The target is a PqqD family protein from Longimicrobium.

Target sequence: MTHARPLDATSRIVAAGDQVSTELEGEAVILHLGDGIYYGLNAVGARLWSLLEEPRAVAELRDALVADYEVDAETAERDVIELMDELMERGLVEPATDG

Starting minibinder sequence: QPAAARLRIGPFRARGVEFRILRVRRRGSIVEVTADADWRKDGRPKRARVSVSFDPRDEEARRHFLDALIDRILAQ

Predicted structure:
């Protein structure tokens, strides 16, 4: 589904179902089964991807980056939102509505 | 500053193999992945096109399909 509004810290996101992924040498490789296109995530992105096996708010993803890396919260949140927008555009993640 | 998450499209390199997924096909309940690969064995370049198949409902197979692909490449 197309996400119509900008993501913010309260947005909840989960990995989409029509993909498979694995970790290779600290990075993630994700194959979209619908179109056969495949993608890589660097180590930081792979960390976030592993968390998205379950629904997560952007704030939770941000906090994970702040906890694990030398990054401030504002930068981490912006990086998370940017990655989530890219993943959503490619159908690799979807909004979560687990209320 | 390793905090920046990055998304990219292949090719990928792992375990000494550079590979590119060429296609993904469903055959009934099974997914077949075909890739071209380049690597070196005993200092000499090697190339192959290989396929692996897995059942996407099998969580272990889903999580390890690229390792299976690379195993098949290295066995060439």
């Amino acid at each position: 589904m197309t996400h119509a509004r900008p993501l913010d810290a309260t947005s909840r996101i989960v990995a989409a179902g029509d993909q498979v992924s694995t970790e290779l040498e600290g990075e993630a490789v994700i194959l979209h089964l619908g179109d056969g296109i495949y993608y890589g995530l660097n180590a930081v992105g792979a960390r976030l991807w592993s968390l998205l096996e379950e629904p997560r708010a952007v704030a939770e993803l941000r906090d994970a980056l702040v906890a694990d890396y030398e990054v401030d919260a504002e930068t981490a949140e912006r990086d998370v939102i940017e990655l989530m927008d890219e993943l959503m555009e490619r159908g690799l993640v979807e909004p979560a509505t687990d209320g | 500053q390793p905090a920046a998450a990055r998304l990219r499209i292949g090719p990928f390199r792992a375990r000494g193999v550079e590979f590119r997924i060429l296609r993904v096909r469903r055959r009934g309940s099974i997914v077949e992945v075909t890739a071209d690969a380049d690597w070196r064995k005993d200092g000499r370049p090697k190339r192959a096109r290989v396929s692996v198949s897995f059942d996407p409902r099998d969580e272990e197979a889903r999580r390890h399909f690229l390792d299976a692909l690379i195993d098949r490449i290295l066995a060439q």

All structures and effects on binding described here are computational predictions, not measurements.

## Round 1: position 24

The binder receives asparagine in place of Val24, and the predicted effect is negative. Valine rests against target Leu31 and Gly36, while asparagine keeps Leu31 and trades Gly36 for Tyr38. A polar amide probably suits this largely nonpolar patch less well, and the starting sequence remains the working design.

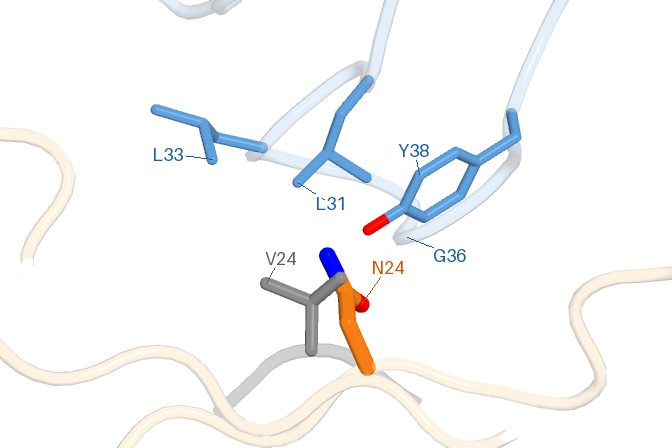
Asparagine in place of Val24 near target Leu31, Gly36 and Tyr38, with the old side chain gray, the new one orange and target residues blue. Each close-up shows one of several predicted models, with close polar atoms joined by dashes; a bond that most other predictions lack is treated as absent in the text.

## Round 2: positions 5, 6 and 9

Tyrosine in place of Ala5, leucine in place of Arg6 and phenylalanine in place of Ile9 together reduce predicted binding. Tyr5 leaves target Val44 for Glu82, Leu83 and Glu86, while Phe9 still meets target Tyr39. Position 6 loses its backbone hydrogen bonds to target Asn42, a plausible cost, though no mutation is isolated.

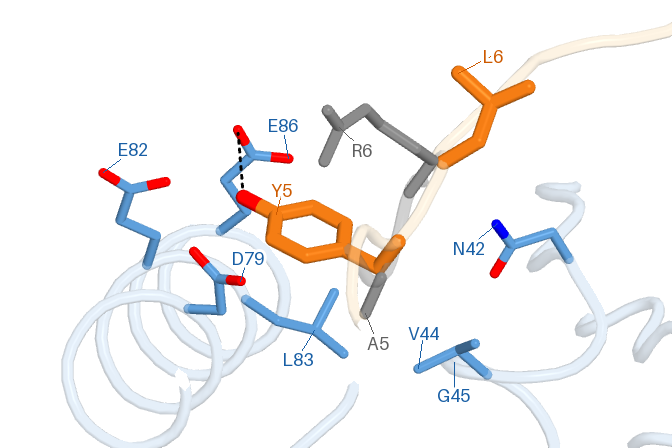
Tyrosine in place of Ala5 and leucine in place of Arg6, with target Asn42, Val44 and Glu86.

## Round 3: position 65

Tryptophan in place of Phe65 is favored by the calculation and joins the working design. Both rings reach from the binder's helix to target Val20 and Leu31. The partners are the same, so the gain may come from the larger indole covering them more fully.

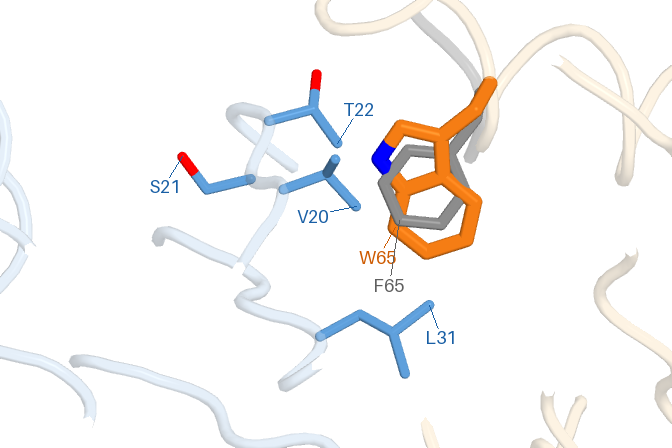
Tryptophan in place of Phe65, beside target Val20 and Leu31.

## Round 4: positions 5, 8 and 9

With serine in place of Ala5, tyrosine in place of Arg8 and alanine in place of Ile9, predicted binding is essentially unchanged. Ser5 hydrogen-bonds to target Asp79, and the Ala9 backbone to target Tyr38. These gains may offset the loss of Arg8's salt bridge to target Glu27 and Ile9's contact with target Tyr39. The mutations are not kept.

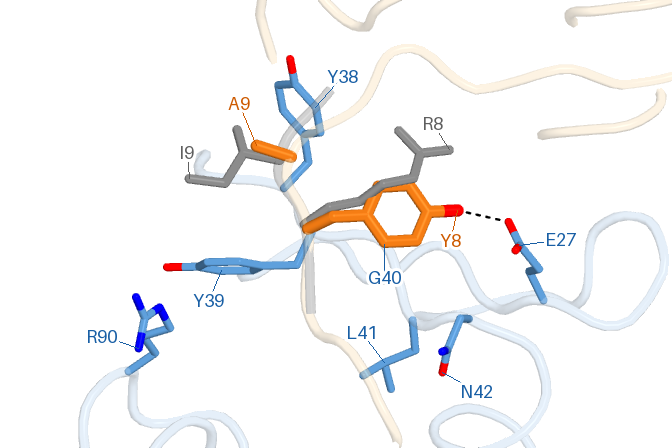
Tyrosine in place of Arg8 and alanine in place of Ile9, with target Glu27, Tyr38 and Tyr39.

## Round 5: position 8

Tyrosine in place of Arg8, alone, has a roughly neutral predicted effect. The salt bridge to target Glu27 becomes a hydrogen bond, the ring adds contact with target Leu41, and backbone pairing with target Gly40 persists. Added packing seems to balance the lost charge pair, and Arg8 stays.

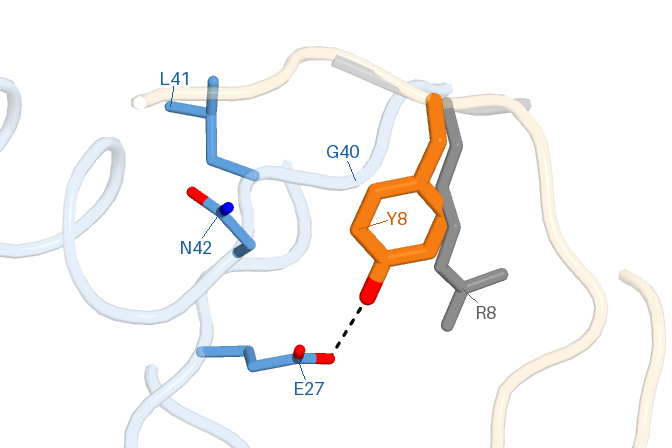
Tyrosine in place of Arg8, near target Glu27, Gly40 and Leu41.

## Round 6: position 12

Tyrosine in place of Phe12 is disfavored by the calculation. This strand residue gains a hydrogen bond to the backbone of target Gly40 but loses contact with target Val29 and Tyr39. Accommodating the hydroxyl may pull the ring out of a better hydrophobic fit.

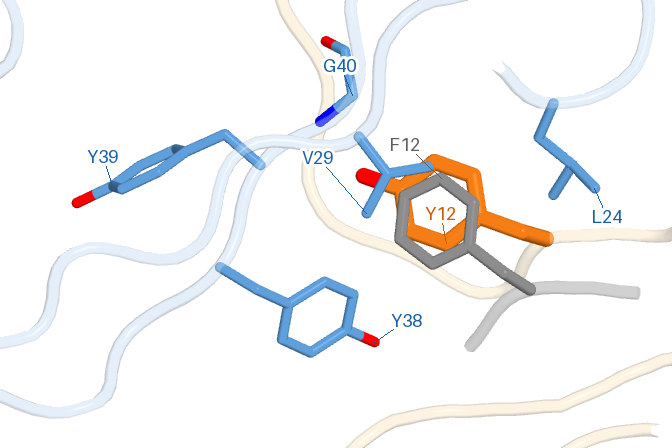
Tyrosine in place of Phe12, among target Val29, Tyr38, Tyr39 and Gly40.

## Round 7: position 66

With phenylalanine in place of Leu66, the binder is predicted to bind more tightly, and the mutation is kept. The ring retains target Thr22 and Leu24, though not Val29 in this model. Neighboring binder Trp65 now touches target Ser21 and hydrogen-bonds to its backbone, suggesting that the helix settles better against the target's strands.

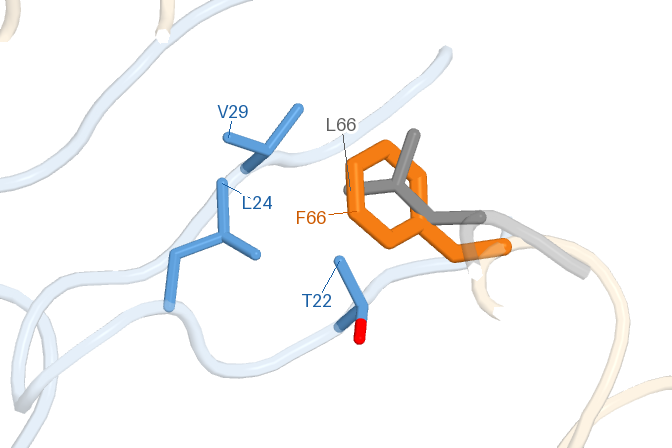
Phenylalanine in place of Leu66, with target Thr22, Leu24 and Val29.

## Round 8: position 8

Tyrosine in place of Arg8 is now tried with Phe66 present, and the predicted effect is strongly negative. Locally, the exchange at target Glu27 and Leu41 repeats round 5. Farther away, binder Trp65 loses target Ser21 and binder Phe19 loses target Leu24, which may account for the penalty.

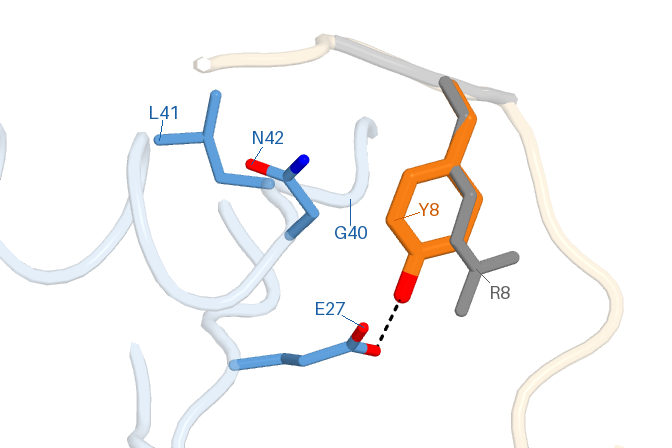
Tyrosine in place of Arg8, beside target Glu27, Gly40 and Leu41.

## Round 9: positions 8, 33 and 56

This round combines tyrosine in place of Arg8, serine in place of Val33 and alanine in place of Pro56. Predicted binding is improved, and all three enter the working design.

Tyr8 again hydrogen-bonds to target Glu27 and meets Leu41. Binder position 33 exchanges contact with target Leu31 for a hydrogen bond to Tyr38, while position 56 largely withdraws from target Leu33. Comparison with round 8 shows that Ser33, Ala56 or both matter, without separating them.

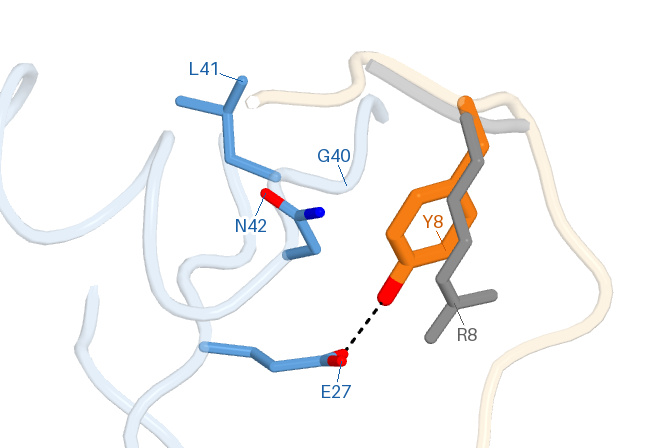
Tyrosine in place of Arg8, with target Glu27, Gly40, Leu41 and Asn42.

## Round 10: position 8

Arginine in place of Tyr8 sharply reduces predicted binding. The salt bridge to target Glu27 returns, but contact with target Leu41 goes, and binder Trp65 loses target Thr22 and its hydrogen bond to Tyr38. Tyrosine therefore contributes here and stays; its value apparently depends on the rest of the binder.

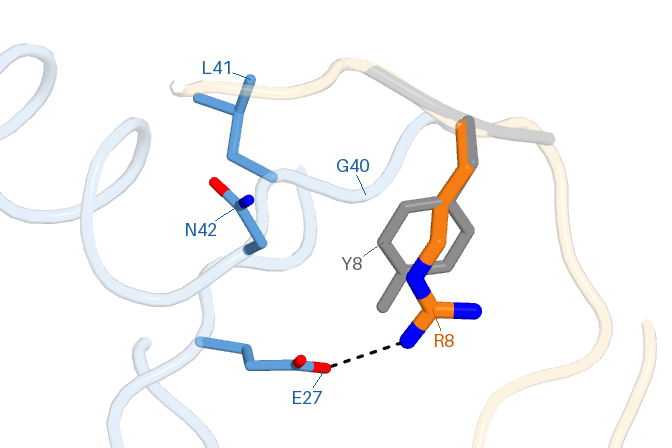
Arginine in place of Tyr8, near target Glu27 and Leu41.

## Round 11: positions 5, 21 and 66

Asparagine in place of Ala5, methionine in place of Ile21 and valine in place of Phe66 are, as a set, strongly disfavored by the calculation. Beforehand, Ala5 touches target Val44 and Leu83, Ile21 touches target Tyr38, and Phe66 covers target Thr22, Leu24 and Val29. The mutant cannot be placed reliably on the target, so its contacts offer no explanation.

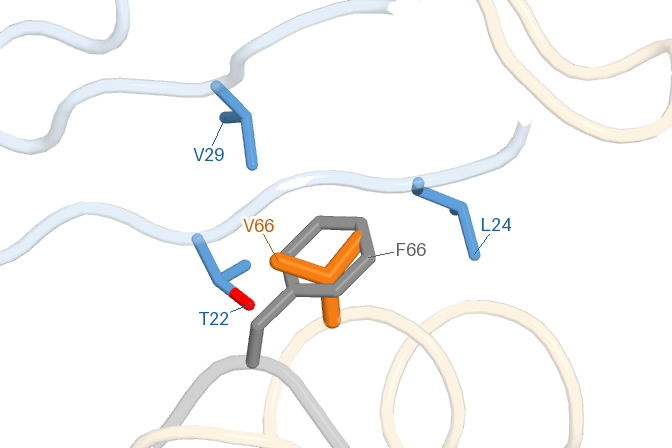
Valine in place of Phe66, with target Thr22, Leu24 and Val29.

## Round 12: position 6

Isoleucine in place of Arg6 leaves predicted binding about the same. Both residues lie against target Asn42 and hydrogen-bond to it through their backbone, suggesting that the main chain matters more here than the charge. The working design keeps arginine.

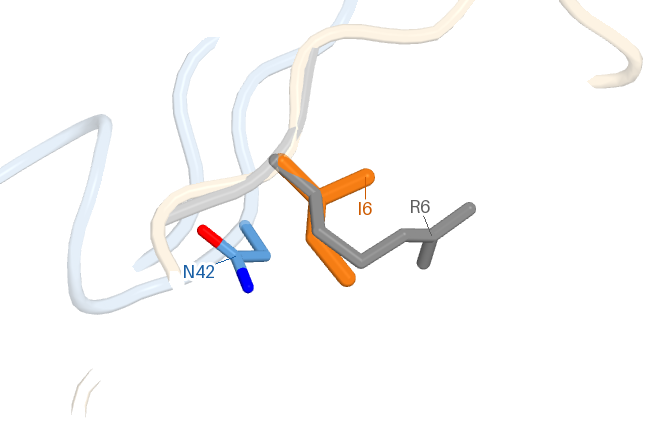
Isoleucine in place of Arg6, beside target Asn42.

## Round 13: position 24

With isoleucine in place of Val24, the design is predicted to bind much more weakly. Either residue meets target Leu31, Gly36 and Tyr38, but binder Trp65 now loses target Ser21, Thr22 and its hydrogen bond to Tyr38. The extra carbon may crowd a surface that the two binder positions share.

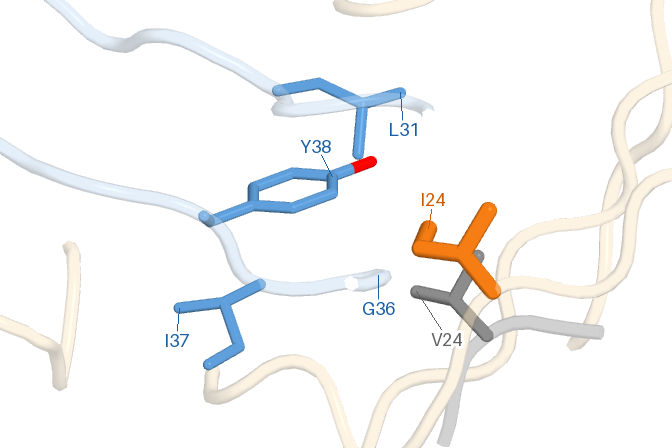
Isoleucine in place of Val24, against target Leu31, Gly36 and Tyr38.

## Round 14: positions 6, 8 and 24

The mutations are serine in place of Arg6, arginine in place of Tyr8 and isoleucine in place of Val24. Their predicted effect is strongly negative. Ser6 adds a hydrogen bond to target Asn42, but position 8 loses target Leu41, and binder positions 24, 33 and 65 each lose an interaction with target Tyr38. Arg8 and Ile24 are each costly alone, and serine evidently does not compensate.

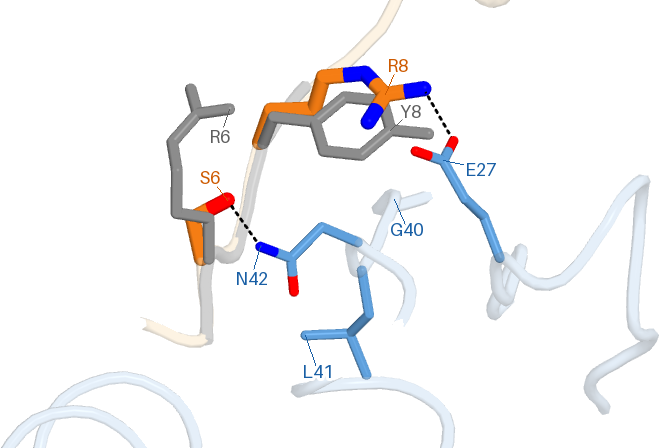
Arginine in place of Tyr8 and serine in place of Arg6, with target Glu27, Leu41 and Asn42.

## Round 15: positions 26, 31 and 62

Tyrosine in place of Arg26, glutamate in place of Val31 and lysine in place of Arg62 greatly reduce predicted binding. The arginines' hydrogen bonds to the target backbone at Leu33 and Gln19 disappear, as does Val31's contact with target Leu33. Glutamate also brings a charge near a nonpolar surface. Any of these could contribute.

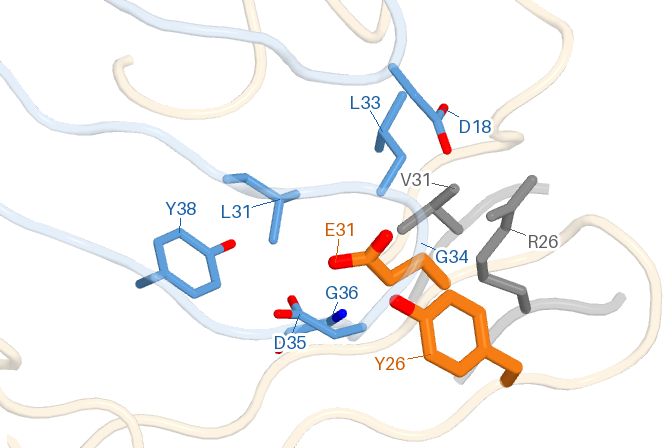
Tyrosine in place of Arg26 and glutamate in place of Val31, near target Leu31, Leu33 and Tyr38.

## Round 16: positions 6, 8 and 65

Given asparagine in place of Arg6, arginine in place of Tyr8 and phenylalanine in place of Trp65, the binder is predicted to bind far more weakly. Asn6 preserves the backbone bonds to target Asn42, while position 8 again loses target Leu41. Tryptophan spans target Val20, Ser21, Thr22, Val29, Leu31 and Tyr38, whereas phenylalanine reaches only Tyr38 and cannot hydrogen-bond to it. That probably hurts, although Arg8 alone already carries a large penalty.

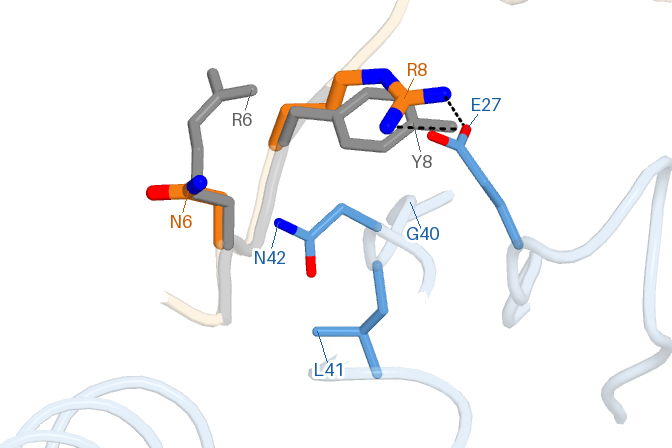
Arginine in place of Tyr8 and asparagine in place of Arg6, with target Glu27, Leu41 and Asn42.

## Round 17: position 7

Threonine in place of Leu7 is heavily disfavored by the calculation. Leucine nestles among target Tyr39, Leu41 and Leu87. Threonine keeps only Leu41 of these and hydrogen-bonds to target Glu86, apparently a poor exchange for the lost hydrophobic burial.

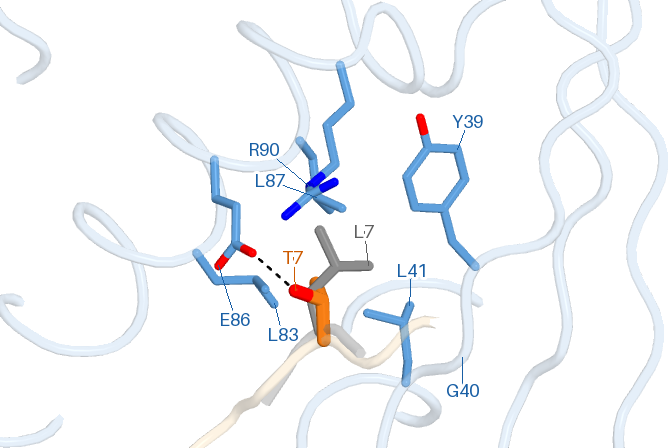
Threonine in place of Leu7, among target Tyr39, Leu41, Glu86 and Leu87.

## What the predictions favor

The best design is the working design from round 9, with predicted binding greatly improved over the start. It carries Tyr8, Ser33, Ala56, Trp65 and Phe66, and its interface is modelled with confidence.

Final sequence: QPAAARLYIGPFRARGVEFRILRVRRRGSIVESTADADWRKDGRPKRARVSVSFDARDEEARRHWFDALIDRILAQ

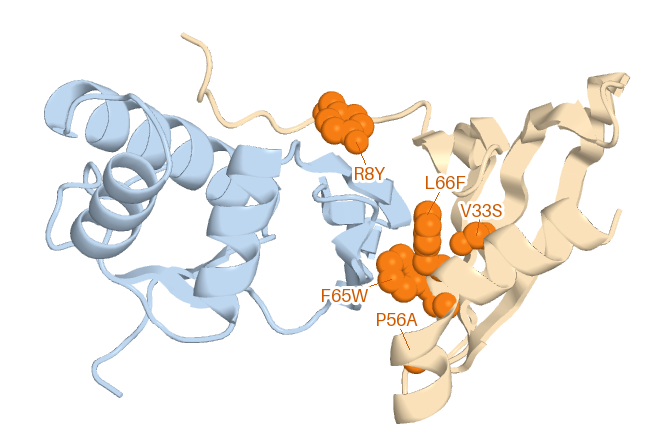
The final complex, with the target pale blue, the binder pale orange and side chains that differ from the start as orange spheres.

The predictions favor large aromatics on the binder's helix: tryptophan at 65, which spreads over the target's strands and hydrogen-bonds to Tyr38, and phenylalanine at 66, over target Thr22, Leu24 and Val29. On the binder's strands, they favor phenylalanine at 12 and a compact valine at 24. Binder Arg26, Val31 and Arg62 appear worth keeping, though they are tested only as a group.

In the binder's N-terminal loop, the favored arrangement pairs the backbone at positions 6 and 8 with target Asn42 and Gly40, with a hydrophobic leucine at 7 between them. Tyrosine at 8 is preferred only in the design that also has Ser33 and Ala56.

The calculations argue against polar substitutions at binder positions 7, 12 and 24, extra bulk at 24, and giving up a good hydrophobic fit merely to gain a hydrogen bond.